# Minibinder variants against a putative antidote protein from Cupriavidus

The target was the putative addiction module antidote protein from Cupriavidus.

Target sequence: MTAKPRIFDVADHLKTDRQMALYLEACLEEQDPELVIAALGDIVRAKGLRDVAVRAGLSVDALGKVLNTKSAADFATVLRIVAALGLRLHAIPATVHGKTGPPPSRNGPLKSASACIPEA

Starting minibinder sequence: QSLSEMKELRRNTIRGLAWLKILVELIGDPQMIKDFKATRFNVMDDVFRFMVKHADLFKEYDKKFEAQ

Predicted structure:
């Protein structure tokens, strides 16, 4: 039985740590906390919910609830999940001077704030 | 259909396009990268044309992953 029409599930395509890191970074550029939590959910499913829960020190149920929360999860918990995924976060300036991101869109493409900056 | 369901669909679409962006970068074909930057992803015909134009590169990349 099909739950909803979902043409593409990113979790099915995330195979390597490099892909997962790049994916999370691309979603972080959207500056949308709920999108980022959903992206973490994609990566968690790709790596295996049970394995990630153990490494994060959470029950499977607790991890699932964090990832399904509409509002931003507790940041300390998010950091534990990121670490459990084998990832580290780096802070970079969130500048909007250049035009390097995807263009703004009504229906789908990633967007950044008012502008994007060329990356060195 | 609730507002919540529509926001979920939109976020699913944005995440799918984020994956397409990194896939294009990982494939590394200069023309594909140029075409990706020029594509209006809010225009389904443009997205379809992009996918069809580069279908062989996507297939080649997918074969590499399925062999793992």
């Amino acid at each position: 039985m099909t739950a909803k029409p979902r043409i593409f599930d990113v979790a099915d395509h995330l195979k390597t740590d490099r892909q997962m890191a790049l994916y999370l970074e691309a979603c972080l550029e959207e500056q949308d906390p709920e999108l980022v939590i959903a992206a973490l959910g994609d990566i968690v499913r790709a790596k295996g919910l049970r394995d990630v829960a153990v490494r994060a020190g959470l029950s499977v149920d607790a991890l699932g609830k964090v990832l399904n929360t509409k509002s931003a999860a507790d940041f300390a918990t998010v950091l534990r999940i990121v670490a459990a995924l084998g990832l580290r976060l780096h802070a970079i300036p969130a500048t909007v001077h250049g035009k390097t991101g995807p263009p703004p869109s009504r229906n789908g493409p990633l967007k950044s704030a008012s502008a994007c900056i060329p990356e060195a | 259909q609730s507002l919540s369901e529509m926001k979920e669909l939109r976020r699913n679409t944005i995440r799918g396009l984020a994956w397409l962006k990194i896939l294009v970068e990982l494939i590394g074909d200069p023309q594909m990268i140029k075409d990706f930057k020029a594509t209006r992803f809010n225009v389904m015909d443009d997205v379809f044309r992009f996918m069809v134009k580069h279908a062989d590169l996507f297939k080649e990349y997918d074969k590499k992953f399925e062999a793992q």

All structures and binding effects described here were inferred by computation, and none was observed experimentally.

## 1. Position 11

Mutating R to A at position 11 reduced predicted binding relative to the starting design, which remained the reference. From the binder's first helix, the arginine had formed salt bridges with target D32 and E34 and rested against E34 and L35. Alanine offered neither charge nor much nonpolar surface, which may explain why no reliable complex was modelled.

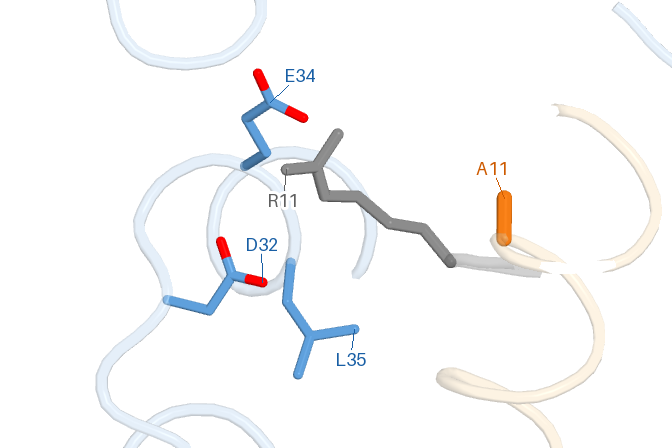
R to A at position 11 beside target D32, E34 and L35, with the old side chain gray, the new one orange and target residues blue. In every panel, a dashed line is a polar contact in that particular model; the text counts only contacts that most of the models share.

## 2. Position 15

Changing R to V at position 15 was predicted to be deleterious. This first-helix arginine had lain along target Y23, L35, A38 and A39 and paired with D42. Valine, short and uncharged, probably could neither span that surface nor replace the salt bridge, and the candidate's placement was uncertain.

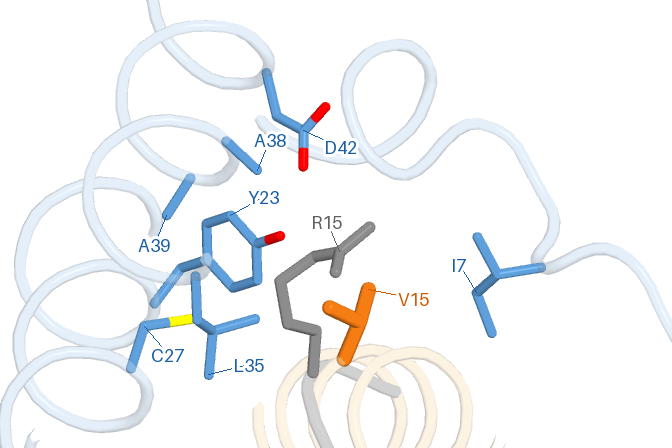
R to V at position 15, with target Y23, L35, A38, A39 and D42.

## 3. Position 41

With F to N at position 41, predicted affinity fell. The phenylalanine sat in a binder loop without lasting target contact, and the candidate gave no dependable pose, so contacts did not explain the result. A small polar residue may have supported the binder's own fold less well.

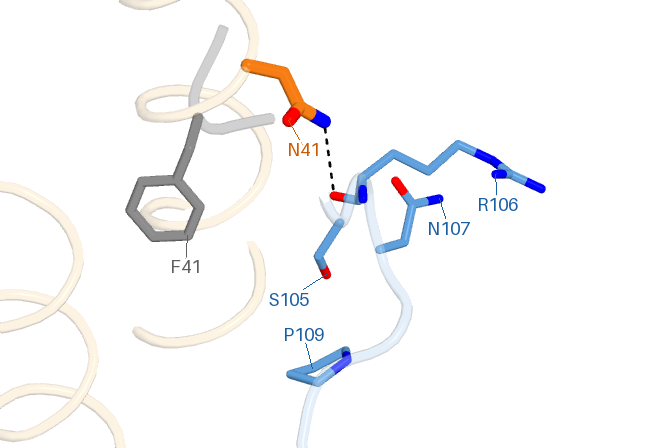
F to N at position 41, with target S105, R106, N107 and P109.

## 4. Positions 5, 14 and 15

A candidate combining E to D at position 5, I to V at position 14 and R to H at position 15 was expected to be a weaker binder. In the first helix, E5 had made no persistent contact, whereas I14 had touched target E30, L35 and L110. Shortening I14 and removing the partner of target D42 were both plausible causes, but no trustworthy pose emerged.

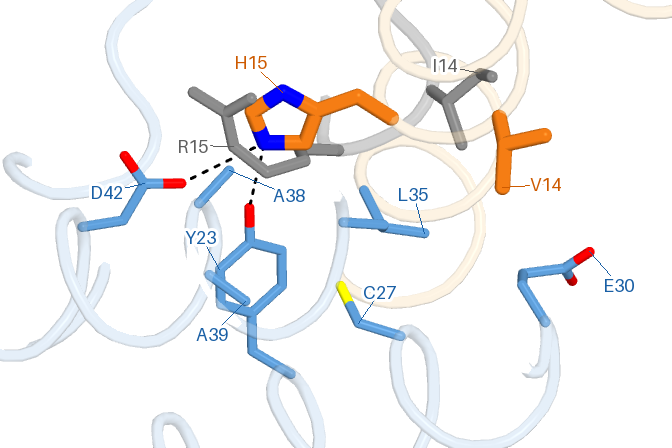
R to H at position 15 and I to V at position 14, with target Y23, E30, L35 and D42.

## 5. Positions 10, 19 and 41

Predicted binding was weaker after R to Y at position 10, W to I at position 19 and F to Y at position 41. Of the replaced residues, only W19 in the first helix had steadily engaged the target, at F8, V10, H13 and Y23. Isoleucine probably could not cover this largely aromatic patch, although its effect was not isolated and the binding mode was unresolved.

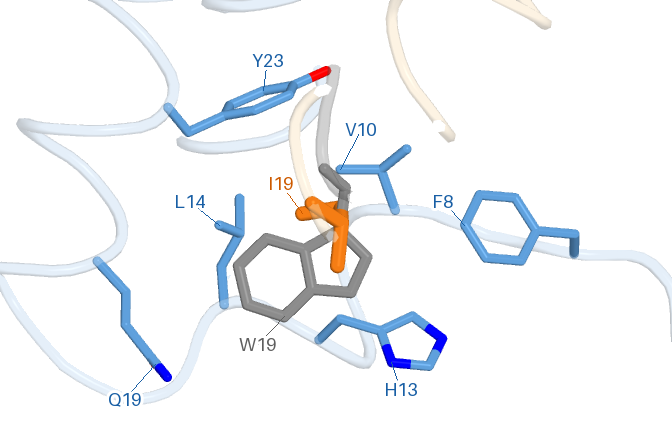
W to I at position 19, with target F8, V10, H13 and Y23.

## 6. Positions 15, 26 and 41

Together, R to L at position 15, L to M at position 26 and F to R at position 41 reduced predicted binding. Leucine could not form the salt bridge to target D42, and a more flexible side chain replaced first-helix L26, which had met target Q19 and L22. No reliable complex resulted, and any of the mutations could have contributed.

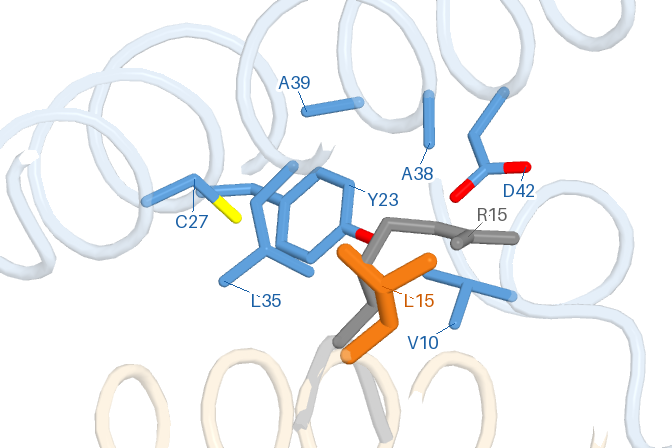
R to L at position 15, with target Y23, L35, A38 and D42.

## 7. Position 17

Mutating L to M at position 17 was predicted to be neutral and was not carried forward. The first-helix leucine had touched target P109, whereas methionine found no regular partner. The pose shifted, and binder F65 left target K15, suggesting that neither contact was essential.

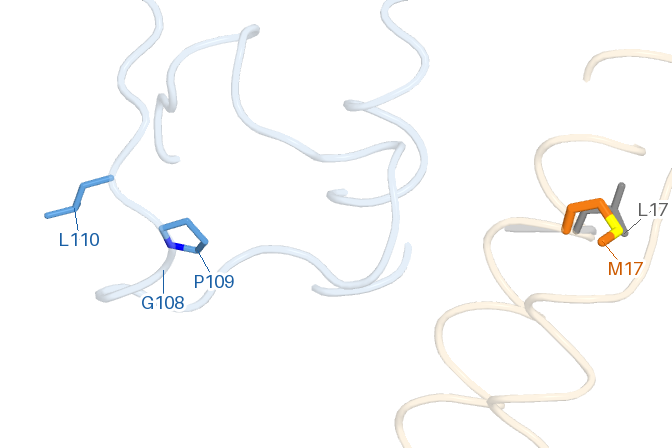
L to M at position 17, with target G108, P109 and L110.

## 8. Positions 5, 15 and 21

Predicted affinity fell with E to R at position 5, R to K at position 15 and K to L at position 21, all in the first helix. Binder K21 had paired with target E29, which leucine could not do. Lysine at position 15 kept the charge but lacked arginine's broad hydrogen-bonding group. Either change may have mattered, though the pose was too uncertain to tell.

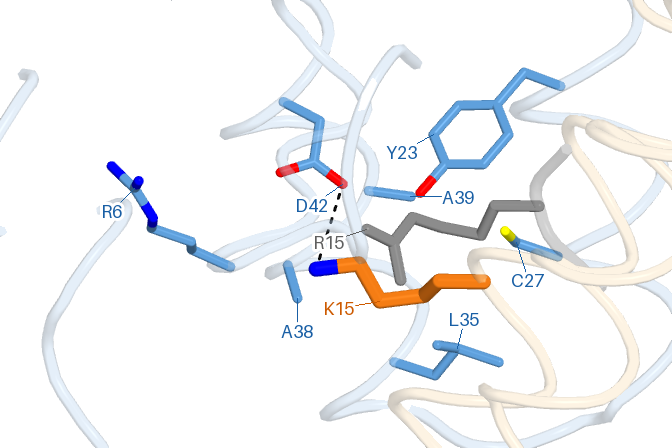
R to K at position 15, with target Y23, L35, A38 and D42.

## 9. Positions 13, 17 and 21

The combination of T to I at position 13, L to Y at position 17 and K to H at position 21 was predicted to be deleterious. Binder T13, also in the first helix, had lacked a stable partner. Mostly uncharged histidine may have suited target E29 poorly, or tyrosine may have crowded target P109, but the candidate could not be placed confidently.

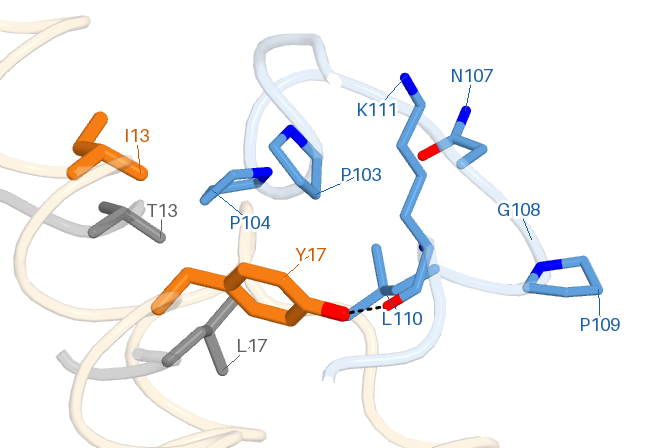
L to Y at position 17 and T to I at position 13, with target N107, G108, P109 and L110.

## 10. Positions 15, 16 and 41

Introducing R to Q at position 15, G to Y at position 16 and F to Y at position 41 made predicted binding weaker. First-helix G16 had grazed target F8 and V10, where a large ring may not have fitted. Glutamine also removed the charge facing target D42. No dependable pose was available to distinguish these explanations.

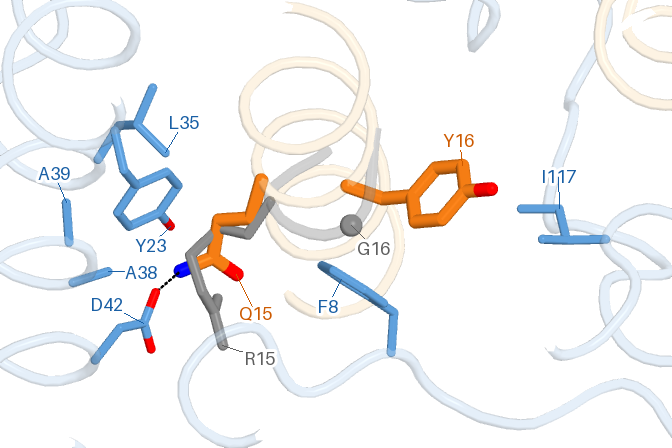
R to Q at position 15 and G to Y at position 16, with target F8, Y23, L35 and D42.

## 11. Positions 26, 41 and 65

With L to I at position 26, F to L at position 41 and F to R at position 65, the candidate was expected to be a weaker binder. Third-helix F65 had rested on target K15, T16 and Q19. Arginine might have been repelled by that lysine, and isoleucine might have fitted target Q19 and L22 less well, but the geometry was unresolved.

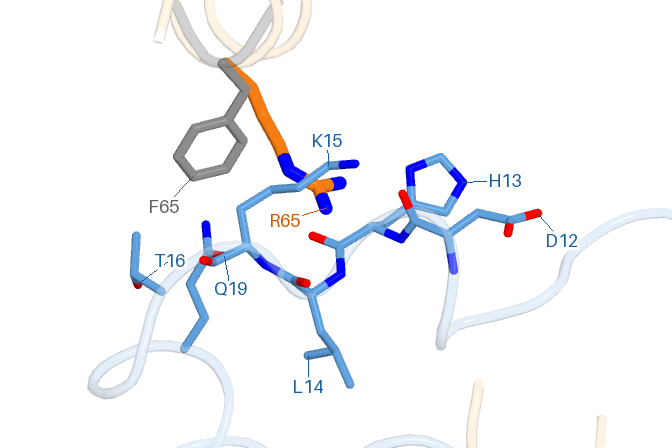
F to R at position 65, with the candidate laid onto the earlier pose beside target K15, T16 and Q19.

## 12. Positions 5, 14 and 42

Predicted binding was reduced by E to F at position 5, I to S at position 14 and N to S at position 42. Binder loop residue N42 had only brushed target N107, and E5 had no consistent partner. Losing the hydrophobic contact of I14 with target L35 and L110 seemed the likeliest cause, although no reliable pose supported this.

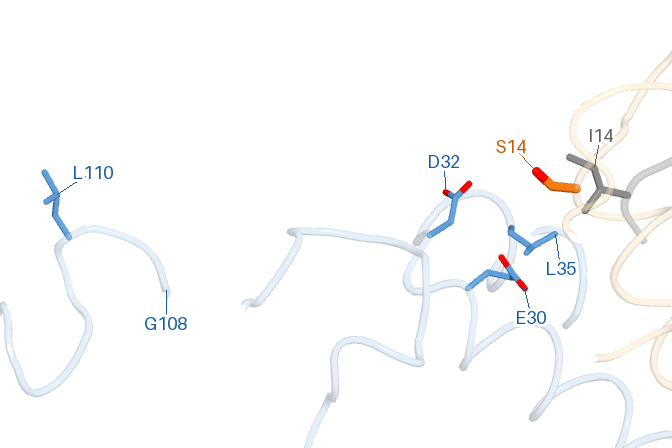
I to S at position 14, with target E30, L35 and L110.

## 13. Position 15

On changing R to A at position 15, predicted affinity fell, and the binder's placement became uncertain. Alanine generally suits helices better than valine, yet both were unfavorable here. This pointed to the loss of arginine's reach across target L35 and A38 and its pairing with D42.

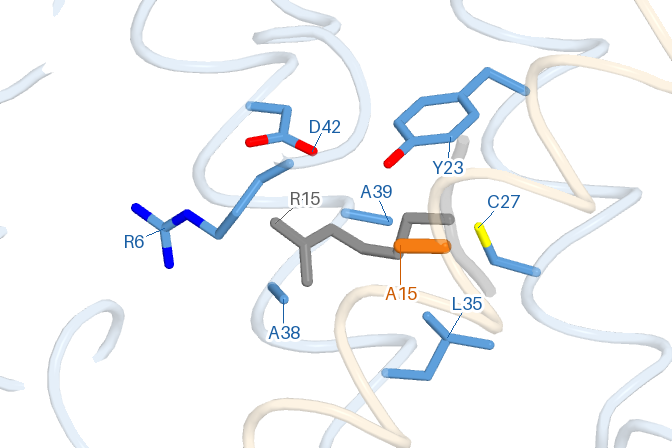
R to A at position 15, with target Y23, L35, A38 and D42.

## 14. Position 41

Alone, F to L at position 41 left predicted binding essentially unchanged, so the starting design remained the reference. In a shifted pose, leucine lightly touched target N107, L110 and A113. The contrast with asparagine suggested that this loop position needed hydrophobic character more than a ring. It also implicated the other mutations in candidate 11.

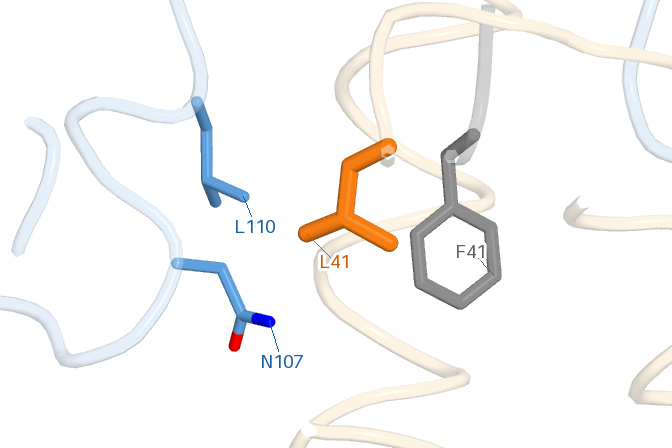
F to L at position 41, with the old binder laid onto the new pose beside target N107 and L110.

## 15. Position 22

Mutating I to A at position 22 improved predicted binding, and this candidate became the reference. The first-helix isoleucine had contacted target Q19, L22 and Y23, and alanine kept the latter two. As the pose shifted, binder A18 reached target A26, and W19 hydrogen-bonded to the backbone of target H13, while binder R15 left target A39 and F65 left target Q19. The smaller side chain probably let the helix seat more favorably.

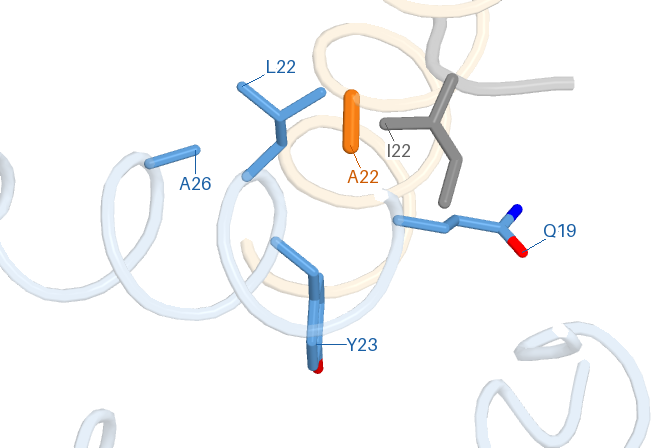
I to A at position 22, with target Q19, L22, Y23 and A26.

## 16. Position 18

With A to Y at position 18, predicted binding was far weaker than for the new reference. The first-helix alanine had met target Y23 and A26. Tyrosine kept both and added C27 and E30, hydrogen-bonding to the latter. However, the binder moved, I14 lost target E30, and K21 lost its salt bridge to target E29. The ring apparently gained contacts at the expense of the surrounding fit.

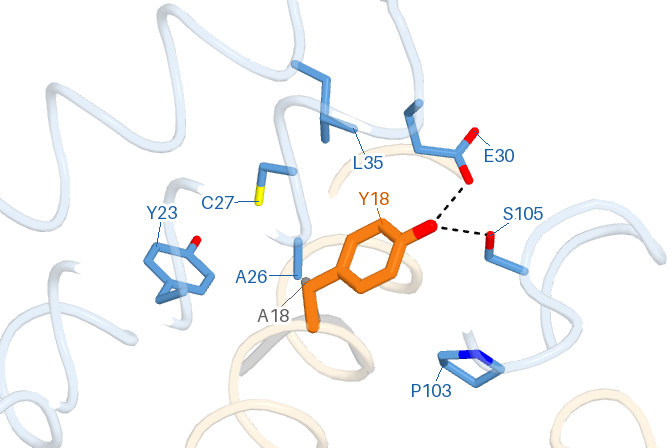
A to Y at position 18, with the old binder laid onto the new pose beside target Y23, A26, C27 and E30.

## 17. Positions 8, 11 and 15

Combining E to R at position 8, R to L at position 11 and R to Y at position 15 was predicted to be deleterious, and the reference was retained. The binder adopted a different pose. Its first-helix position 8, previously unengaged, took over the salt bridge to target D42 but lay near the like-charged R45. Binder L11 met target Y23, L35 and A38, without the former bridges to D32 and E34. Binder Y15 moved to target F8, V10, H13, L14 and Y23, hydrogen-bonding to the H13 backbone. This was W19's patch in the reference, suggesting that the helix had slipped out of register.

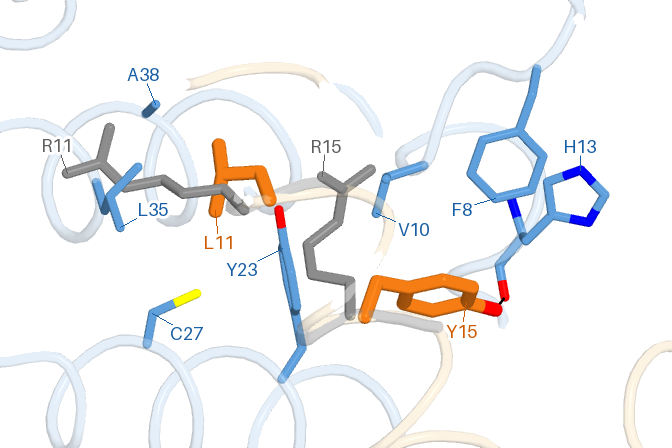
R to Y at position 15 and R to L at position 11, with the old binder laid onto the new pose beside target F8, H13, Y23 and L35.

## 18. Positions 11, 14 and 65

With R to I at position 11, I to L at position 14 and F to V at position 65, predicted affinity rose, and all three entered the reference. Binder I11 gave up the salt bridges but stayed against target E34 and L35. Binder L14 kept target L35 without E30, V65 kept target K15 without T16, and R15 left target Y23 as the pose shifted. These losses did not explain the gain, and no single mutation could be credited. Isoleucine may have preserved packing that alanine could not supply in candidate 1.

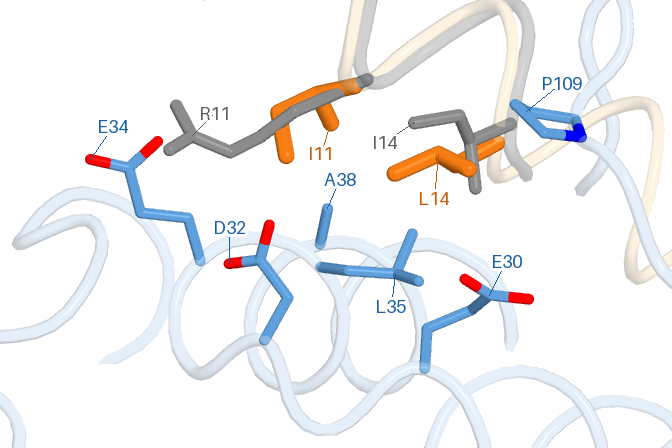
R to I at position 11 and I to L at position 14, with the old binder laid onto the new pose beside target E30, D32, E34 and L35.

## 19. Position 52

The mutation V to D at position 52 was predicted to be strongly beneficial and was kept. The third-helix valine had made no sustained target contact, whereas aspartate formed a salt bridge with R6 in a target loop. In the shifted pose, binder L23 gained target Q19, M44 gained target F8, and F48 gained target R6. The charge pair plausibly anchored the third helix and broadened the interface.

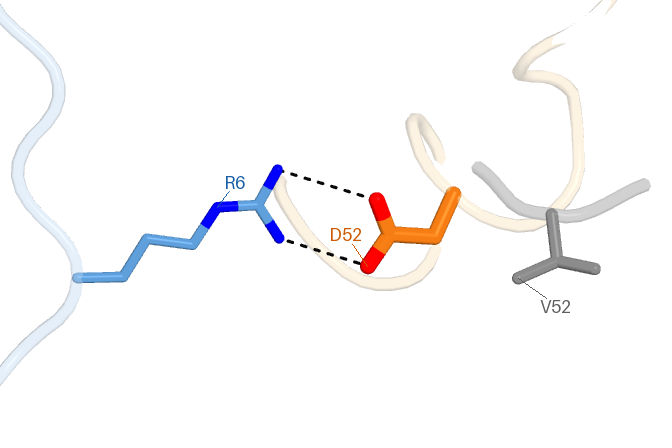
V to D at position 52, with the old binder laid onto the new pose beside target R6.

## The resulting design and the target's preferences

Candidate 19 ranked best overall and was expected to be a far stronger binder than the starting design. Its confidently modelled complex included the new binder residues I11, L14, A22, D52 and V65.

Final sequence: QSLSEMKELRINTLRGLAWLKALVELIGDPQMIKDFKATRFNVMDDVFRFMDKHADLFKEYDKKVEAQ

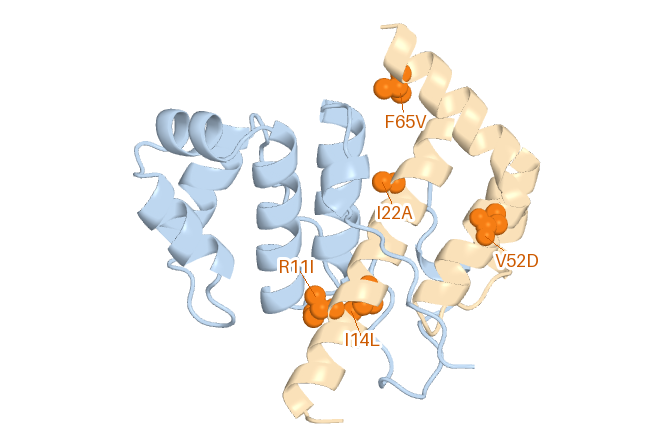
The final complex, with the target pale blue, the binder pale orange and side chains that differ from the start as orange spheres.

The predictions favored an interface carried mainly by the binder's first helix. Arginine at position 15 paired with target D42 despite the nearby R45, and every candidate replacing it ranked lower. Binder W19 covered target F8, V10, H13 and Y23, and K21 paired with target E29, although neither was mutated alone. Sizeable aliphatic residues at positions 11 and 14 suited target L35, while alanines at positions 18 and 22 suited the target helix bearing L22, Y23 and A26. Binder K7 added a salt bridge to target E34, and L23 and L26 lay against target Q19.

In the third helix, the predictions favored aspartate at position 52 opposite target R6, with hydrophobic M44, F48 and M51 around target F8. They argued against bulk at positions 18 and 22, truncation to alanine at positions 11 and 15, and a small polar residue at loop position 41.